Side-chain substitutions in an antibody Fv modelled against an ArsR-type protein

The target is an HTH arsR-type domain-containing protein from Bacteroidota.

Target sequence, possibly a single domain of the protein: MEVEKGKTAKYLREKLGGIPGQAKEQLKEFNQQKKKITEALKEEELTVKQLAEKLEMPSHEVMYYLSSLVKYGQVLVGDIDDMDEYYTYKLNK

Starting antibody Fv: VH: QVQLVQSGAEVKKPGASVKVSCKASGYTDDDYFIHWVRQAPGQGLEWMGRIMPFLGLTKYAPRLQDRVTMTRDTSTSTVYMELSSLRSEDTAVYYCARLVDPASEYWGQGTTVTVSS VL: DVVMTQSPLSLPVTLGQPASISCKSSQSLLKSNGRQYLNWFQQRPGQSPRRLIYEASKRGSGVPDRFSGSGSGTDFTLKISRVEAEDVGVYYCMQVMQAPHTFGQGTRLEIK

This is the structural model for those sequences.
Amino acid sequence: MEVEKGKTAKYLREKLGGIPGQAKEQLKEFNQQKKKITEALKEEELTVKQLAEKLEMPSHEVMYYLSSLVKYGQVLVGDIDDMDEYYTYKLNK
Amino acid sequence: QVQLVQSGAEVKKPGASVKVSCKASGYTDDDYFIHWVRQAPGQGLEWMGRIMPFLGLTKYAPRLQDRVTMTRDTSTSTVYMELSSLRSEDTAVYYCARLVDPASEYWGQGTTVTVSS
Amino acid sequence: DVVMTQSPLSLPVTLGQPASISCKSSQSLLKSNGRQYLNWFQQRPGQSPRRLIYEASKRGSGVPDRFSGSGSGTDFTLKISRVEAEDVGVYYCMQVMQAPHTFGQGTRLEIK
Repeated sequence: MEVEKGKTAKYLREKLGGIPGQAKEQLKEFNQQKKKITEALKEEELTVKQLAEKLEMPSHEVMYYLSSLVKYGQVLVGDIDDMDEYYTYKLNK
Repeated sequence: QVQLVQSGAEVKKPGASVKVSCKASGYTDDDYFIHWVRQAPGQGLEWMGRIMPFLGLTKYAPRLQDRVTMTRDTSTSTVYMELSSLRSEDTAVYYCARLVDPASEYWGQGTTVTVSS
Repeated sequence: DVVMTQSPLSLPVTLGQPASISCKSSQSLLKSNGRQYLNWFQQRPGQSPRRLIYEASKRGSGVPDRFSGSGSGTDFTLKISRVEAEDVGVYYCMQVMQAPHTFGQGTRLEIK
């Protein structure tokens, strides 16, 4: 059923198009998860691993939400010791 | 488990550019660094720089910073090192590596770049 | 830049005898956290480098116990208690204290 990009887009539009509530729910979930991360960062700078443990969230999800938060300026990359190779992250105030 | 596979050997003329790829496999979701290190024939090792593929953050050796660019393609788990304005002195084997992490170490197989008239 | 100086640059050794390689840095590699920012690498002929020692004295995974690292601050030593034929290659120290990370010139170990 999934064909080239253009033909796949037609199929998806017919199957998913006209479902504004589903798109809204995905955006709400996205923003809720980002908020969990910014709330955790209010008190301290944390690594991806520390965020994953604290929030009981898989590391790949933490990274996914962090990339958005960093891209749009809500979170800054902290300093790093060159040996440790893991950045901390902090709120942009 | 983790494997770094580099692109094949290159022969270039002075003034050209070369772009070497390094594909990581068997590793999916960590915020790791990939370093680039080169070795001219019969010579020692020279650190060129590093990239953090997750955010695309880079740090270059100052001696090379005007000529080196490191990039990534997250969809293919691949990083690239591009060196421009090539000189004969850039003839070397180029390695990608994850090398400062105390828990793990991986090296690519090396990519020979030859710059000759 | 942190300059790393190795000696000797050429080290012929009789099989079964000990070998010792010195590495000196132009500044201290000891941070206030107590860690030594110095690694040792081995490069066998025709191969990619391999880490032997990290944090000056800790052996990497799968590294034989005949290899040991010691030293602090600016003076570091790699020792091989009994050299074997497979130890032929070039040995490098590397500082990971700050970018640009820098290597010593290398010490070529050969069996005489």

All structures and outcomes here are computed rather than measured, so every effect on binding should be read as a prediction.

The first trial makes the mutation H:M52Y (H: and L: mark the antibody's heavy and light chains, target residues have no prefix, and each chain is numbered sequentially). H:Met52, in CDR-H2, rests against Tyr87. The variant ranks higher than the starting design and becomes the running best. The tyrosine keeps the Tyr87 contact and adds a hydrogen bond to Tyr89, while H:Asp31 gains contact with Met63. The benefit probably comes from combining a ring that can pack with a hydroxyl that methionine lacks.

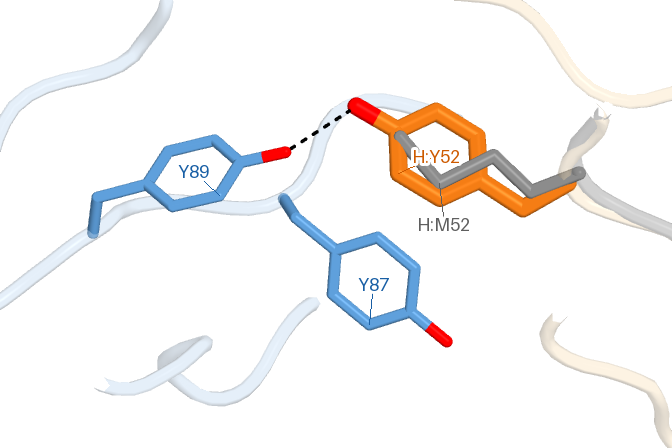
H:M52Y beside Tyr87 and Tyr89, with the old side chain in gray, the new one in orange and target residues in blue. Throughout, dashed lines are the polar contacts of just the one model drawn; the text follows the consensus of the predictions, so the two can differ.

In CDR-L3, L:V96I enlarges a valine that touches Met83. The ranking is essentially unchanged, and valine is retained. Isoleucine meets the same methionine, so its extra carbon appears to add little.

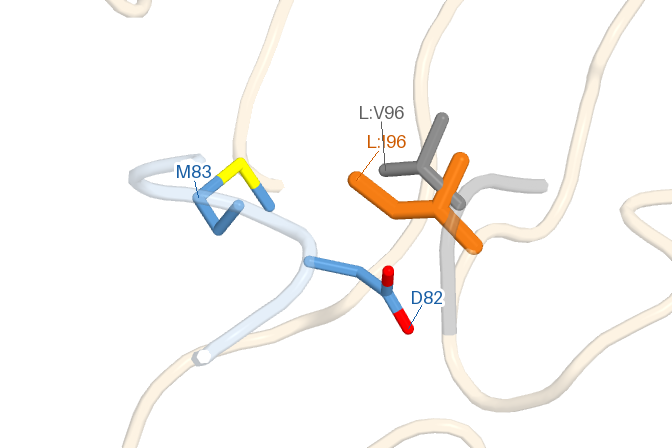
L:V96I with target residues Asp82 and Met83.

H:F54L replaces a CDR-H2 phenylalanine that lies against the helical residues Met63 and Ser67. The modelled interface deteriorates, and the mutation is set aside. Leucine still reaches Met63 but loses Ser67, which suggests that this surface needs the breadth of a ring as well as hydrophobicity.

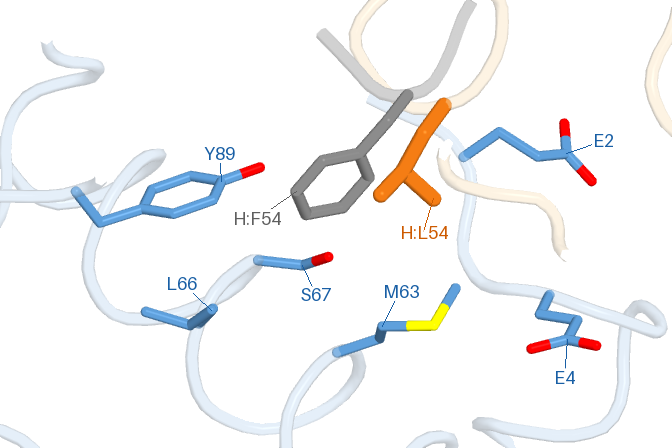
H:F54L with nearby target residues, including Met63, Leu66, Ser67 and Tyr89.

The next trial, L:E55L, removes the charge from a CDR-L2 glutamate in contact with Met83. Predicted binding is about the same, so the running best stands. Leucine makes no lasting contact with the target, while elsewhere H:Asp29 forms a hydrogen bond to Ser59. Either the glutamate contributes little or the new bond offsets its loss.

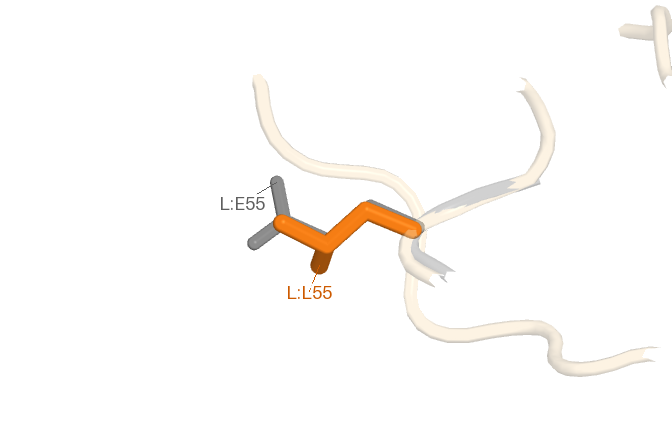
L:E55L with the earlier binder superposed on the new pose and no target residue near enough to draw.

H:L99K puts a positive charge in CDR-H3, where H:Leu99 only grazes Glu85. This mutation is predicted to boost binding and joins H:M52Y in the running best. The lysine donates a hydrogen bond to the Met83 backbone and lies along Glu85, and H:Asp30 gains contact with Met63. A long side chain ending in an amine plausibly suits this acidic stretch, which includes Asp81, Asp82, Asp84 and Glu85.

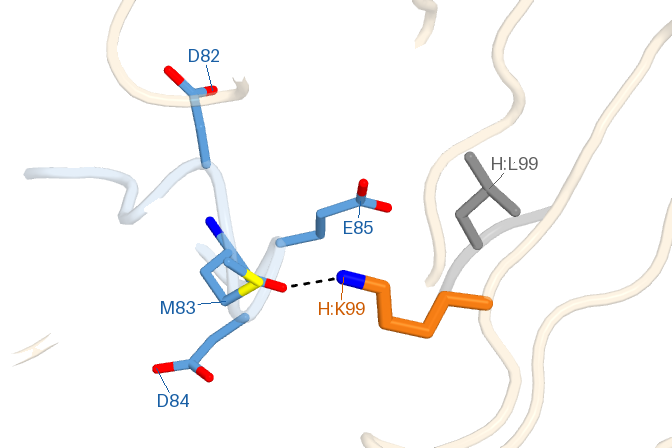
H:L99K beside Asp82, Met83, Asp84 and Glu85.

Also in CDR-H3, H:E105Y replaces a glutamate that has no persistent target contact. The variant ranks about level with the running best and is not kept. The tyrosine merely brushes Glu85, apparently too lightly to matter.

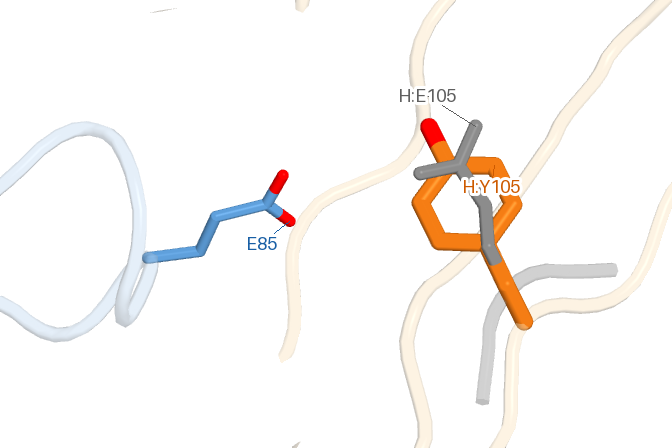
H:E105Y with target residue Glu85.

H:L57W introduces tryptophan where a CDR-H2 leucine sits against the strand residues Val77 and Tyr87. The design ranks lower, so leucine stays. Tryptophan touches both of the same partners, but nearby H:Leu55 loses its contact with Tyr89. The bulky indole may disturb the packing of the loop without adding a partner of its own.

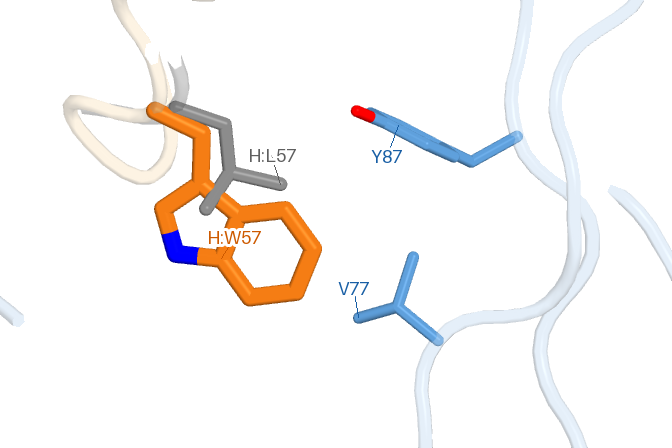
H:L57W near Val77 and Tyr87, with the earlier binder superposed on the new pose.

In CDR-L1, L:Y37N shortens a residue that hydrogen-bonds to Asp81 and lies against both Asp81 and Met83. The modelled interface neither improves nor deteriorates appreciably, and tyrosine is retained. Asparagine keeps only the Met83 contact. Elsewhere, L:Lys31 forms a salt bridge with Asp81, L:His101 hydrogen-bonds to Asp82 and H:Phe33 meets Tyr86, whereas packing is lost between H:Asp31 and both Val48 and Tyr86, and between H:His35 and Glu85. These gains and losses may roughly cancel.

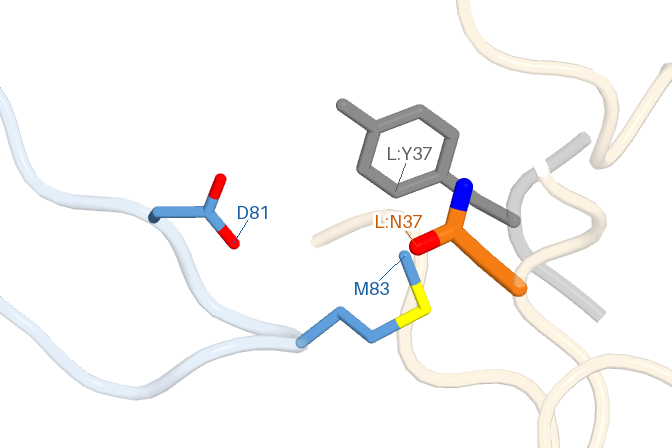
L:Y37N beside Asp81 and Met83.

H:F54D exchanges the ring that covers Met63 and Ser67 for a short acidic side chain. The change is predicted to diminish binding and is dropped. Aspartate holds only Met63. Around it, H:Asp30 contacts His60 and hydrogen-bonds to its backbone, and Met63 gains H:Leu55 as a partner but loses H:Asp31. As with leucine, the missing ring is the likely cause, perhaps compounded by placing a charge against methionine.

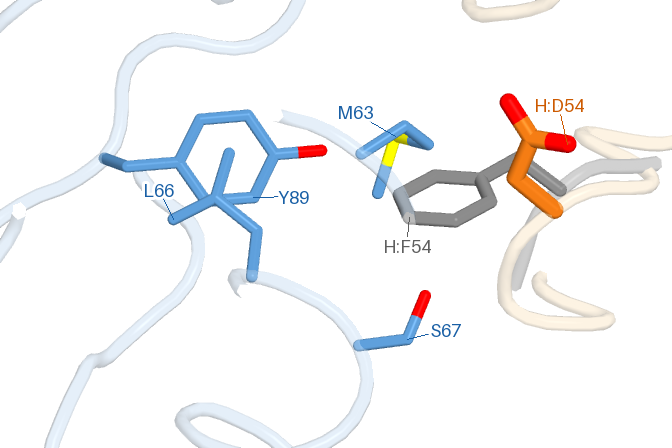
H:F54D with Met63, Leu66, Ser67 and Tyr89.

H:F54V substitutes a compact, branched hydrophobic residue for the same phenylalanine over Met63 and Ser67. It ranks lower than the running best, which keeps H:Phe54. Valine touches Met63 alone. H:Leu55 now reaches Met63 and Ser67, but H:Asp30 and H:Asp31 both lose Met63, and H:Asp31 also loses Val48. All three smaller replacements give up their own contact with Ser67 regardless of polarity, pointing to the size and shape of the ring as what matters.

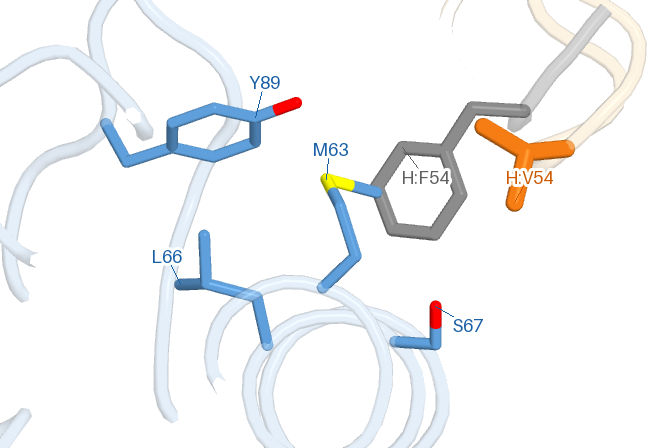
H:F54V with Met63, Leu66, Ser67 and Tyr89.

The adjacent mutation H:P53F replaces a CDR-H2 proline that makes no stable contact with the target. The modelled interface improves, and the mutation is carried forward with H:M52Y and H:L99K. Phenylalanine has no consistent target partner either, and H:Asp30 loses its contact with Met63, so the contacts do not explain the result. An effect on the conformation of the loop is possible but remains conjecture.

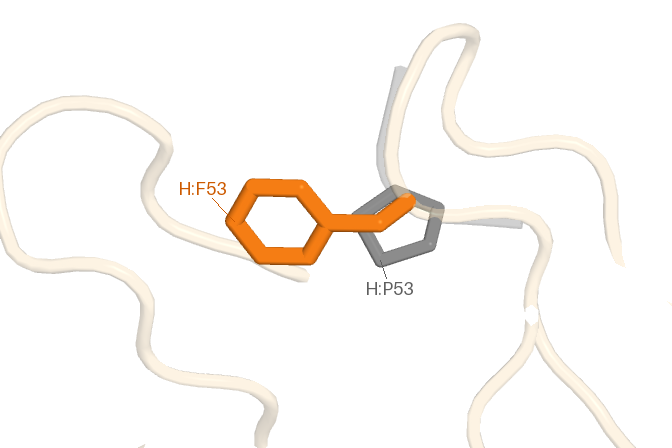
H:P53F, with no target residue near enough to draw.

In the same loop, H:L55T puts threonine in place of a leucine that leans on Tyr89. The variant ranks far lower and is discarded. Threonine, shorter and more polar, maintains no contact with the target. Lost hydrophobic cover of Tyr89 is the probable reason, consistent with the loss of the same contact under H:L57W.

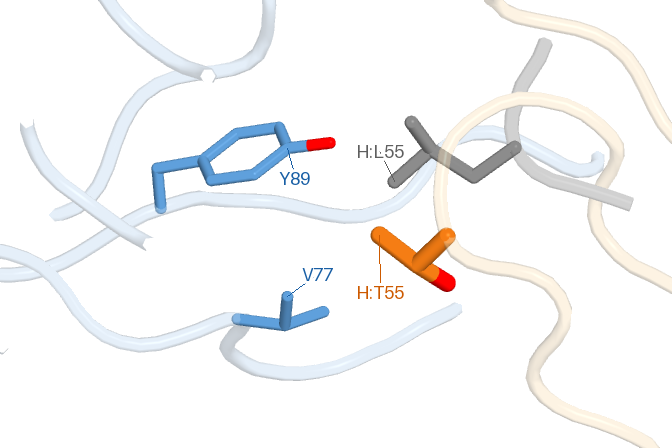
H:L55T with target residues Val77 and Tyr89.

L:Q36N trims a methylene from a CDR-L1 glutamine that only skims Met83. Predicted binding hardly moves, and the running best is unaltered. Asparagine is just as marginal to Met83, suggesting that the length of this peripheral amide matters little.

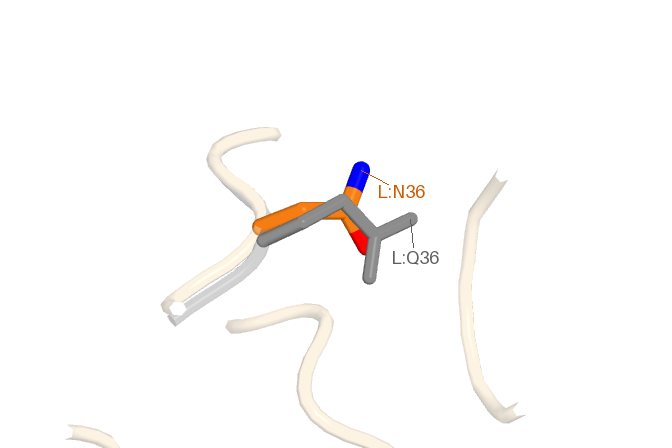
L:Q36N, with no target residue within drawing range.

H:E105Y is then tried on the design that now carries H:Phe53, where the glutamate still lacks a regular target partner. The ranking stays about the same, and glutamate remains. Tyrosine again makes only glancing contact with Glu85. H:Lys99 gains a hydrogen bond to the Asp84 backbone, but this seems insufficient to shift the balance.

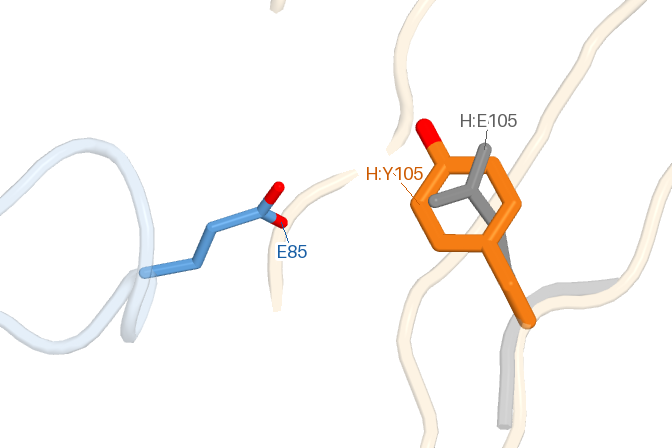
H:E105Y shown beside Glu85.

H:K99D reverses the charge of the lysine that bonds to the Met83 backbone and lies along Glu85. The modelled interface deteriorates, and lysine is kept. Aspartate loses the hydrogen bond and brings its negative charge close to Glu85. Repulsion probably contributes, and the advantage of lysine over both leucine and aspartate fits a preference for a positively charged hydrogen-bond donor.

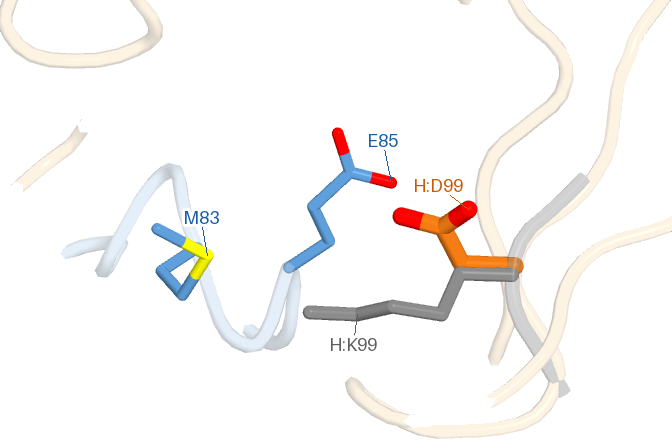
H:K99D near Met83 and Glu85, with the earlier binder superposed on the new pose.

The best design of the series combines H:M52Y, H:P53F and H:L99K. It ranks far higher than the starting design, and its interface is predicted with confidence.

Its sequence is: VH: QVQLVQSGAEVKKPGASVKVSCKASGYTDDDYFIHWVRQAPGQGLEWMGRIYFFLGLTKYAPRLQDRVTMTRDTSTSTVYMELSSLRSEDTAVYYCARKVDPASEYWGQGTTVTVSS VL: DVVMTQSPLSLPVTLGQPASISCKSSQSLLKSNGRQYLNWFQQRPGQSPRRLIYEASKRGSGVPDRFSGSGSGTDFTLKISRVEAEDVGVYYCMQVMQAPHTFGQGTRLEIK

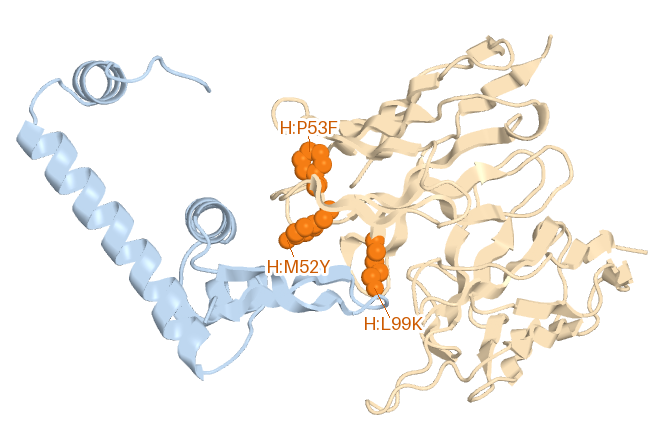
The whole final complex, with the target in pale blue, the binder in pale orange and the side chains that differ from the start as orange spheres.

Taken together, the predictions favor a binder that matches two kinds of target surface. Over the largely hydrophobic helix and strand residues, they favor aromatic and aliphatic side chains in CDR-H2. H:Tyr52 supplies a ring for Tyr87 and a hydrogen bond to Tyr89, and H:Phe54 spans Met63, Leu66, Ser67 and Tyr89 in the final model. H:Leu55 covers Tyr89, while the moderately sized H:Leu57 fits against Val77 and Tyr87. H:Phe53 is preferred to proline, although its role appears indirect.

Along the acidic stretch from Asp81 to Glu85, the predictions favor positive charge and hydrogen-bond donors, most clearly H:Lys99. The final model also has salt bridges from H:Arg50 to Asp82 and from L:Arg35 to Asp81 and Asp84, hydrogen bonds from H:His35 to Glu85 and from L:His101 to Asp82, and flanking packing by H:Asp31 and H:Phe33, though none of these positions is varied here. The substitutions tried at L:Gln36, L:Tyr37, L:Glu55, L:Val96 and H:Glu105 make little predicted difference. The changes to avoid, according to the models, are a smaller non-aromatic residue in place of H:Phe54, a bulky ring in place of H:Leu57, an acid in place of H:Lys99 and, above all, a short polar residue in place of H:Leu55.